Substitutions in an antibody Fv designed against a 2Fe-2S domain protein

The target was a 2Fe-2S iron-sulfur cluster binding domain-containing protein from Bacillota.

Target sequence: MAKVTFISETEVKQGKSLLKAAGDANIKLKTSCDGKGKCGKCVVKVVSGELTEPTKSEIDILGNKKIKEGYRLACQADVTGDKVVVITKE

Starting Fv, with VH and VL each numbered sequentially: VH: QVQLVQSGAEVKKPGASVKVSCRASGYTFDVYSISWVRQAPGQGLEWMGWIDPEDGKTDYSQKLQGRVTMTTDTSTNTVYMELRTLQSDDTAVYYCARQPGIYYSDFGNDGLKVWGQGTTVTVSS VL: DVVMTQSPLSLPVTLGQPASISCRSSQSLLDSDGFNDLNWFQQGPGQSPRRLIYKASDRSSGVPDRFSGSGSGTDFTLKISRVEAEDVGVYYCMQDLQLPFTFGGGTKVEIK

Backbone model:
């Protein structure tokens, strides 16, 4: 089996959420709570980069194991570094 | 603010033990691990080991295996590092530093970004 | 253990001039995601270390853009484009590819 990775890139100011950044890049992320952090559908995996600390909502929804594996809720994770690389799921 | 605050300086005699505390605040304590790093006077940095507060699992450097014990107290968000059978070459500044869990994730994006202020341990006869 | 070798051990610099520090690892630091797990720290006198660079080239938040990291595999470089007085201290590279995490021996940067 071959793994194929597609990459999309956008520039945002620091402080933007990953959800808003994905919207700027025309990447559709699942959401049913309109970015309020309650539904758990905007899950991304952070490969590289600095973001705001995991919120209580993220930890409650995803659990400690997922947070440790780099999973975040895109609506709750704001960019604080110069570069962030994430894996998104449909 | 994410912060690590360590206990104060210690003076010990050879053969004694020292237990240094590292109190975490500003984040959910059991989501991240704590590494300990020491620095002898005029020398470089040496990684000592790591503890995951979630399950208490540890990994120690081979050099210190058998002499070091790391524990946590989740009621006070505190990590402890105990070094036994002290010798003069254990004189150092001991730092705690936060990092992601080693067994669940390999991303180092937040690794050793937050450090305690250091605890000076002096071992003299 | 991965051995980390820094050079030079001492680097006297002139304010406003560039500085360059080398770090070499005994094995490749390339991880399975294609990143080099190499970090740079600065330690000012009497202070805790401060992380400057992670994953070989990414600046930590709040680090001025005069600091840059480069390199791949086993050879890495930290550059300061224009040295300022606050840049004095000892710089360490560190690998976090595998346990035990290991540091270079340090490079003391001082103003001449």
């Amino acid at each position: 089996m071959a793994k194929v990775t597609f990459i999309s890139e956008t520039e945002v100011k620091q402080g933007k959420s990953l959800l808003k950044a994905a919207g700027d890049a025309n990447i559709k992320l699942k959401t049913s709570c309109d970015g309020k952090g309650k539904c758990g559908k905007c899950v991304v995996k952070v490969v590289s980069g600095e973001l705001t600390e995991p919120t209580k909502s993220e930890i409650d929804i995803l659990g400690n194991k997922k947070i440790k594996e780099g999973y975040r809720l895109a609506c709750q994770a704001d960019v604080t570094g110069d570069k962030v690389v994430v894996i998104t799921k449909e | 603010q994410v912060q690590l605050v360590q206990s104060g300086a210690e003076v010990k005699k050879p053969g004694a033990s020292v237990k240094v505390s590292c109190r975490a605040s500003g984040y959910t304590f059991d989501v991240y691990s704590i590494s300990w790093v020491r620095q002898a006077p005029g020398q470089g940095l040496e990684w000592m080991g790591w503890i995951d507060p979630e399950d208490g699992k540890t990994d120690y450097s081979q050099k210190l295996q058998g002499r070091v014990t790391m524990t946590t107290d989740t009621s006070t968000n505190t990590v402890y590092m105990e070094l036994r059978t002290l010798q003069s070459d254990d004189t150092a500044v001991y730092y705690c530093a936060r990092q992601p869990g080693i067994y669940y994730s390999d991303f180092g994006n937040d690794g050793l970004k937050v450090w305690g202020q250091g605890t000076t341990v002096t071992v003299s006869s | 253990d991965v051995v980390m070798t820094q050079s030079p051990l001492s680097l006297p610099v002139t304010l406003g001039q560039p500085a360059s520090i080398s770090c070499r690892s005994s094995q490749s630091l390339l991880d399975s995601d294609g990143f080099n797990d190499l970090n740079w720290f600065q330690q000012g006198p009497g202070q805790s270390p401060r992380r400057l660079i992670y994953k070989a080239s990414d600046r930590s938040s709040g680090v001025p853009d005069r600091f840059s990291g480069s390199g791949s595999g086993t050879d890495f470089t930290l550059k300061i484009s224009r040295v300022e007085a606050e840049d004095v201290g000892v710089y360490y590279c560190m690998q976090d590819l595998q346990l035990p995490f290991t540091f270079g021996g340090g490079t003391k940067v001082e103003i001449k």

All structures and outcomes were computed rather than measured, with each effect inferred by comparing predicted interfaces.

The first trial combined Y54R in the VL framework with S61H in CDR-L2. VL Tyr54 had rested against target Gly49 and Glu50, while VL Ser61 had hydrogen-bonded to Glu50 and Thr80. The variant was a poorer predicted binder, and the starting design remained the parent sequence. It could not be placed reliably on the target, so disruption around Glu50 was only a possible explanation.

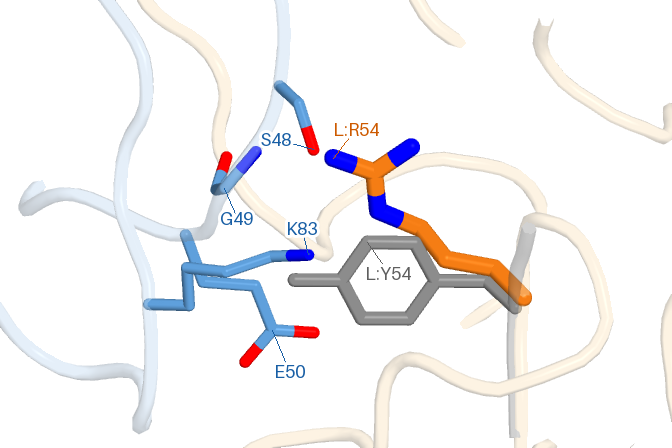
VL Y54R overlaid on the earlier pose, with the old side chain gray, the new one orange, and target Ser48, Gly49, Glu50 and Lys83 blue. The close-ups each come from a single predicted structure, whose polar contacts are dashed; the text counts only contacts that most of the models share.

The second trial made VL D33Y in CDR-L1, where the aspartate had lain against target Val47. Computed binding went up, and the substitution entered the parent sequence. The tyrosine contacted Val47 and Ile87 and hydrogen-bonded to Lys45, although VL Lys55 lost its bond to the Val47 backbone. An aromatic ring probably suited these hydrophobic strand residues better than a carboxylate, which is costly to remove from water.

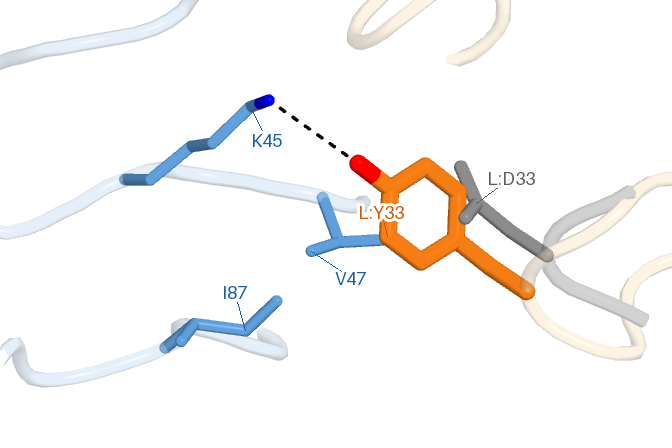
VL D33Y with target Lys45, Val47 and Ile87.

In the third trial, VH D30E in CDR-H1 accompanied VH G101V in CDR-H3. The aspartate had hydrogen-bonded to target Asn64, and the glycine had lacked a consistent partner. The pair came out ahead in the prediction and was carried forward. VH Glu30 only grazed Asn64 and Lys68, whereas VH Val101 settled against Lys68. Nonpolar contact with the lysine's long hydrocarbon stem may have helped, but neither substitution was tested alone.

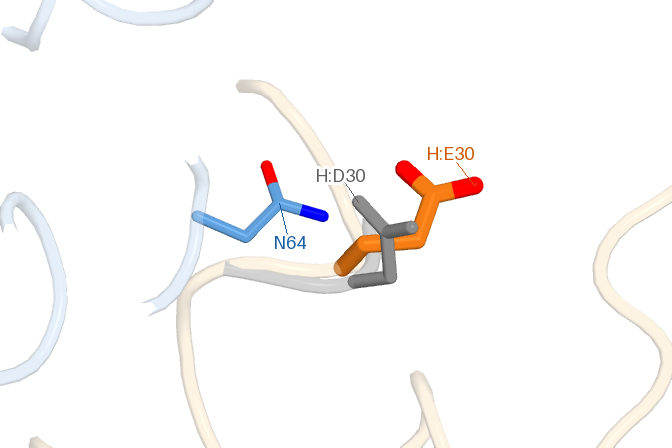
VH D30E beside target Asn64.

The fourth trial introduced VH F107N, replacing a CDR-H3 ring that contacted target Val47. Predicted binding was essentially unchanged, and the parent sequence was retained. The asparagine only brushed Val47, which suggested that the ring's contact had contributed little.

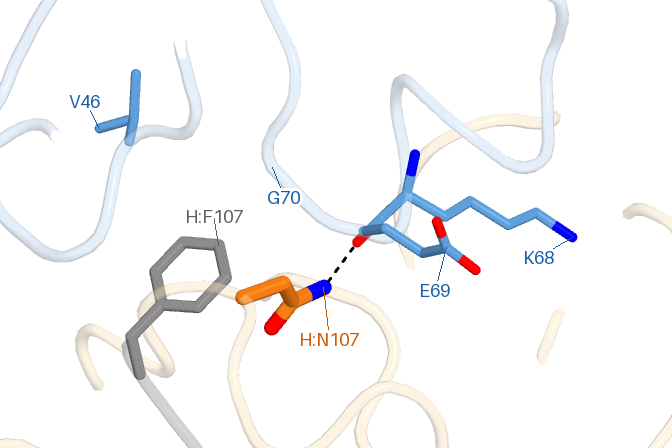
VH F107N near target Val46, Lys68, Glu69 and Gly70, with the old binder overlaid on the new pose.

The fifth trial joined VH E54T in CDR-H2 to VH V101L and S105E in CDR-H3. VH Glu54 had formed a hydrogen bond with target Asn64 and a salt bridge with Lys68, which VH Val101 also touched; VH Ser105 had no stable contact. Computed binding fell sharply, and the variant was discarded. No dependable pose emerged. Losing the charge facing Lys68 was a plausible cause, though the larger leucine or the added glutamate could also have interfered.

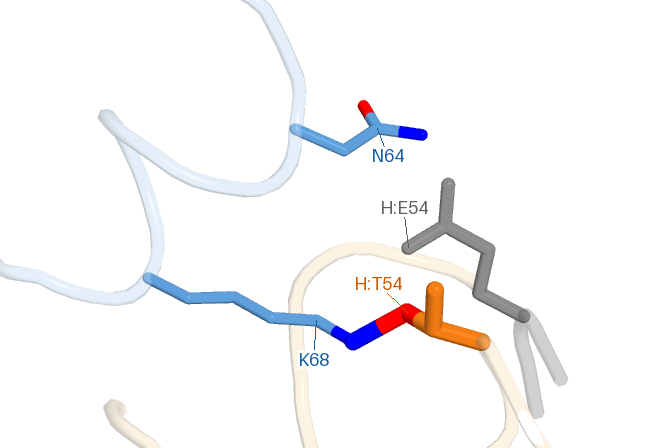
VH E54T with target Asn64 and Lys68.

In the sixth trial, VH Y104Q replaced a CDR-H3 tyrosine lying along the target's helical Lys65, Lys68 and Glu69. The variant came out about level in the prediction and was not adopted. Glutamine made no lasting contact, so the ring's apparently broad footprint seemed dispensable.

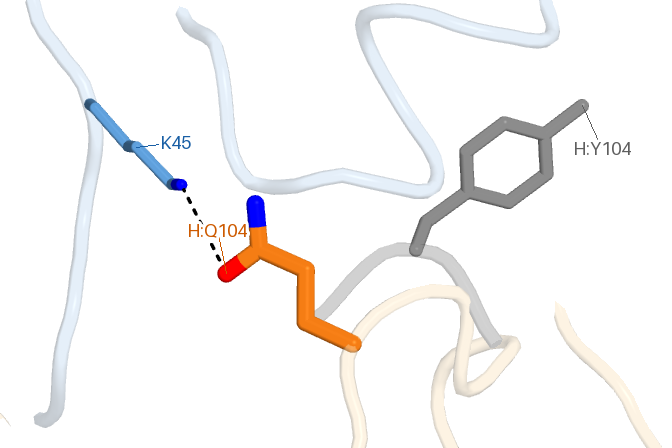
VH Y104Q and target Lys45, with the old binder superposed on the new pose.

The seventh trial, VH F107Y, added a hydroxyl to the CDR-H3 ring beside target Val47. Computed binding hardly moved, leaving the parent sequence in place. The tyrosine did not consistently reach the target, again implying that aromatic packing here mattered little.

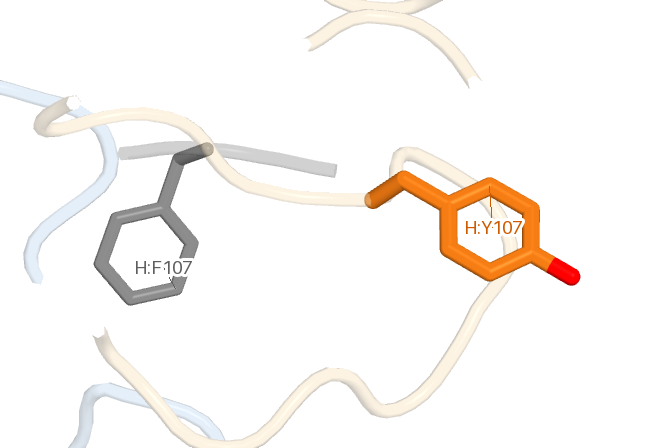
VH F107Y, with the old binder overlaid on the new pose.

The eighth trial paired VH R98N and K113V at opposite ends of CDR-H3. The arginine had formed a salt bridge with target Glu53, and the lysine with Glu50. This variant was a much poorer predicted binder and was set aside. Its placement was too uncertain to assign contacts, but removing both positive charges from an acidic loop offered a likely reason.

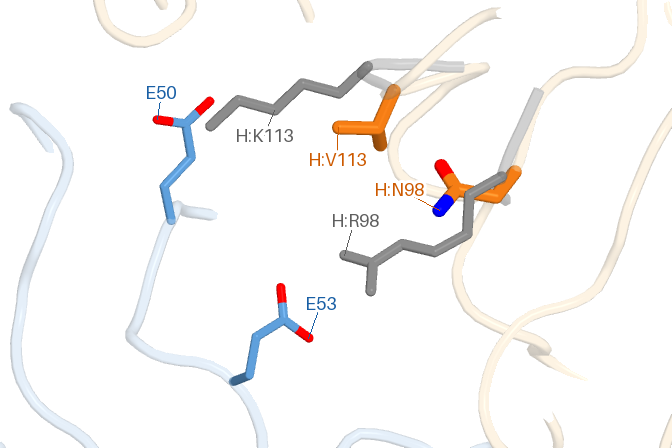
VH K113V and R98N with target Glu50 and Glu53.

The ninth trial combined VH F107N and N109G in CDR-H3 with VL N36S in CDR-L1. Of the original residues, only the phenylalanine had a persistent contact, with target Val47. The result was a better predicted binder and became the parent sequence. VH Asn107 now hydrogen-bonded to the Val47 backbone, and VH Asp106 gained a salt bridge with Lys45. Since F107N alone had been neutral, one or both companions apparently mattered, perhaps because glycine allowed the loop to adjust.

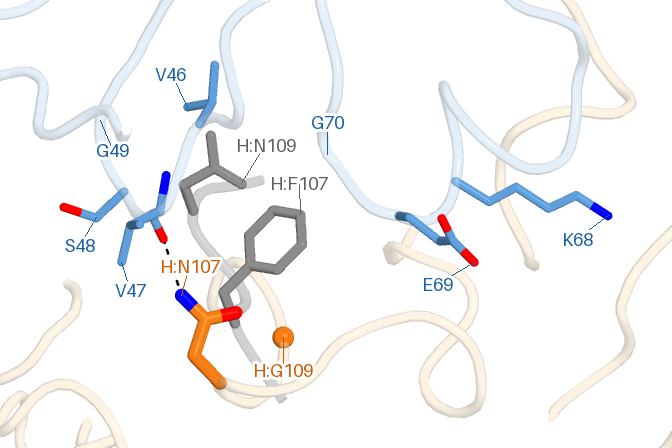
VH F107N and N109G near target Val46 to Gly49 and Lys68 to Gly70.

The tenth trial made VH D52I in CDR-H2, where the aspartate had formed a salt bridge with target Lys68. Computed binding went down, so the aspartate stayed. Isoleucine found no regular partner, and VH Tyr104 lost contact with Lys65 and Glu69, although VH Tyr32 gained a hydrogen bond to Glu53. This single substitution pointed to the value of a negative charge beside Lys68.

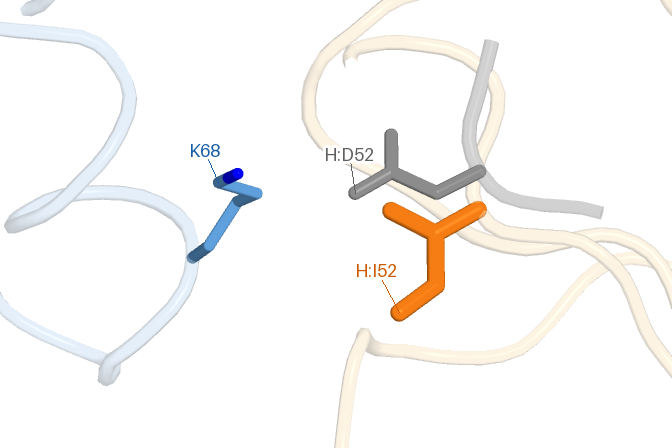
VH D52I beside target Lys68.

The eleventh trial brought together VH V31Y in CDR-H1, VH R98N in CDR-H3 and VL F35L in CDR-L1. The valine had touched target Asn64 and Ile67, the arginine had paired with Glu53, and the phenylalanine had covered Val47 and Val85. The variant came out far behind in the prediction and was dropped. The pose shifted: VH Tyr31 additionally reached Pro54 and Lys68 and hydrogen-bonded to Asn64, but the Glu53 salt bridge vanished and VL Leu35 kept only Val85. R98N, shared with the eighth trial, was a likely contributor, though it was not isolated.

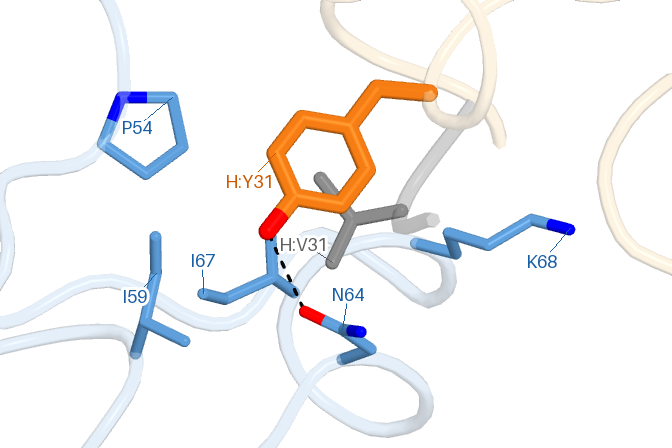
VH V31Y among target Pro54, Ile59, Asn64, Ile67 and Lys68.

In the twelfth trial, VH K57E in CDR-H2 and VL L30V in CDR-L1 altered residues without sustained target contacts. Predicted binding declined, and neither was kept. The new residues did not engage the target either, so the contacts left this result unexplained.

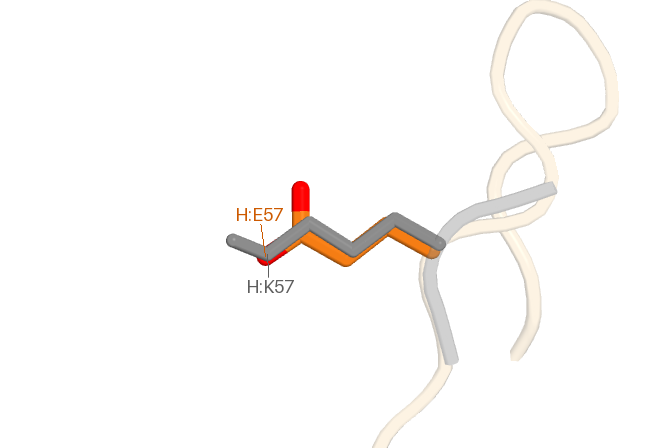
The site of VH K57E in close-up.

The thirteenth trial coupled VH E54H in CDR-H2 with the framework substitution VL Y54F. The glutamate had engaged target Asn64 and Lys68, and the tyrosine Gly49 and Glu50. A large drop in computed binding followed, and the parent sequence stood. Histidine preserved the packing and the Asn64 hydrogen bond but not the Lys68 salt bridge, while phenylalanine lost Glu50. VH Asp106 also parted from Lys45. The missing carboxylate, the missing hydroxyl or both could have been responsible.

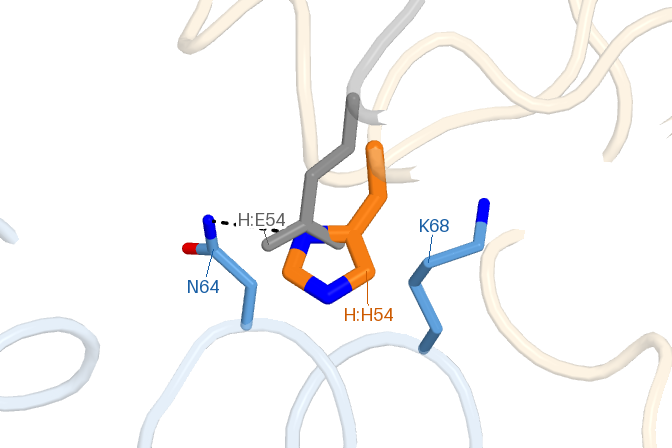
VH E54H with target Asn64 and Lys68.

The fourteenth trial placed lysines in CDR-H3 and CDR-L1 through VH D106K and VL F35K. The aspartate had paired with target Lys45, and the phenylalanine had rested on Val47 and Val85. The prediction showed little difference, and the pair was not taken forward. Those contacts disappeared, and VL Lys35 approached the similarly charged target Lys83. Why this was tolerated was not evident from the contacts.

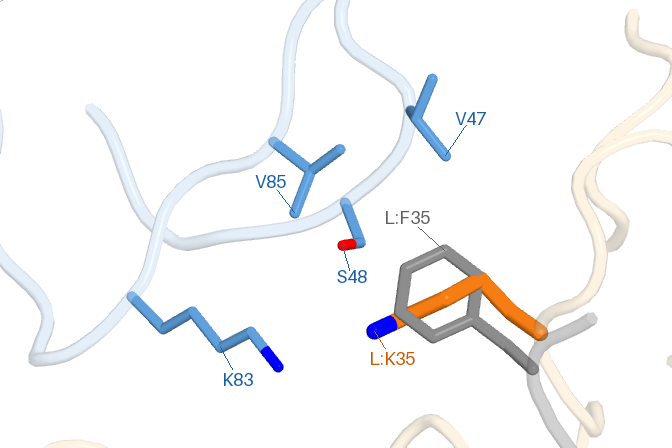
VL F35K with target Val47, Ser48, Lys83 and Val85.

The fifteenth trial combined VH E54D, shortening the CDR-H2 partner of target Asn64 and Lys68, with VL D96T at a CDR-L3 position lacking stable contacts. The variant came out behind in the prediction and was rejected. Aspartate kept the hydrogen bond and salt bridge but no longer packed against Asn64, and VH Asp106 and Asn107 lost their bonds to Lys45 and Val47. Glutamate's reach may therefore have mattered alongside its charge, although an effect of VL D96T could not be excluded.

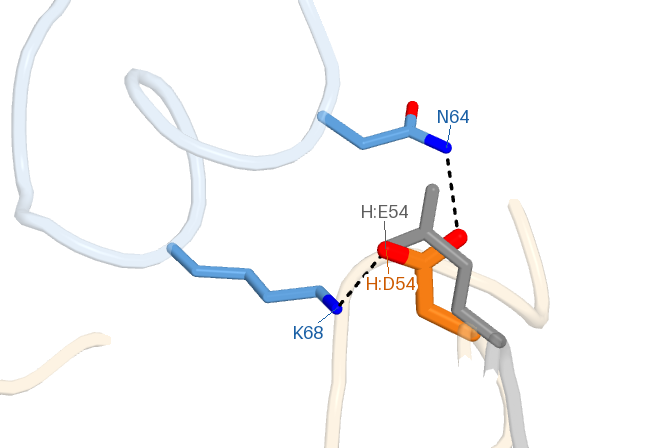
VH E54D beside target Asn64 and Lys68.

The sixteenth trial made VH Y104N and D106I in CDR-H3. The tyrosine had lain against target Lys65, Lys68 and Glu69, and the aspartate had paired with Lys45. Computed binding stayed about the same, and the parent sequence was kept. The asparagine had no firm contact and the isoleucine merely skimmed Val47. New contacts from VH Lys113 and VL Ser61 to target Glu50 may have compensated, or the lost interactions may have been minor.

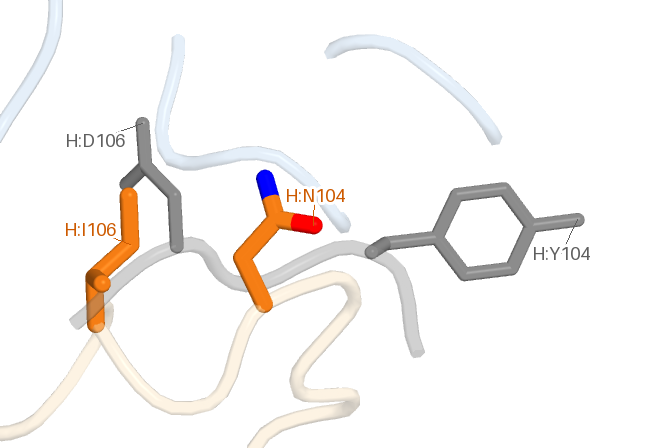
VH Y104N and D106I, with the old binder superposed on the new pose.

The best design overall came from the ninth trial and carried VH D30E, G101V, F107N and N109G with VL D33Y and N36S. It was a far better predicted binder than the starting Fv, although its interface was modelled with only moderate confidence.

Final sequence: VH: QVQLVQSGAEVKKPGASVKVSCRASGYTFEVYSISWVRQAPGQGLEWMGWIDPEDGKTDYSQKLQGRVTMTTDTSTNTVYMELRTLQSDDTAVYYCARQPVIYYSDNGGDGLKVWGQGTTVTVSS VL: DVVMTQSPLSLPVTLGQPASISCRSSQSLLDSYGFSDLNWFQQGPGQSPRRLIYKASDRSSGVPDRFSGSGSGTDFTLKISRVEAEDVGVYYCMQDLQLPFTFGGGTKVEIK

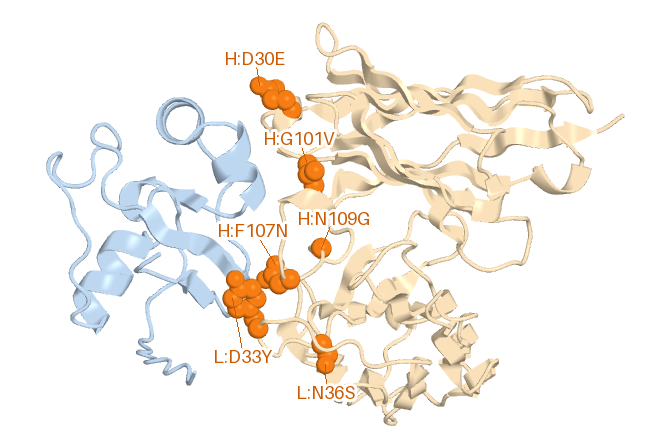
The whole final complex, with the target pale blue, the binder pale orange and side chains that differ from the start as orange spheres.

Taken together, the predictions favored a binder that complemented the target's separate charged regions. Helical Lys68 was best met by acidic side chains at VH 52 and 54, with glutamate at 54 also reaching along Asn64 and VH Val101 providing nonpolar contact. The acidic loop was matched by VH Arg98 at Glu53, and by VH Lys113 and VL Arg51 at Glu50, with VL Tyr54 alongside. VL Asp58 and Arg59 paired with target Lys83 and Asp82 but, like VL Arg51, were never varied. On the hydrophobic strand surface at Val47 and Ile87, tyrosine at VL 33 gave the only predicted gain traceable to a single substitution.

The predictions argued against a hydrophobic replacement for VH Asp52 and, on the less direct evidence of combined substitutions, against replacing VH Glu54 or VL Tyr54 or neutralizing VH Arg98 and Lys113. VH positions 104, 106 and 107 accepted quite different side chains. They appeared to be the safer places for variation, provided that the charge pairs at target Lys68, Glu50 and Glu53 were preserved.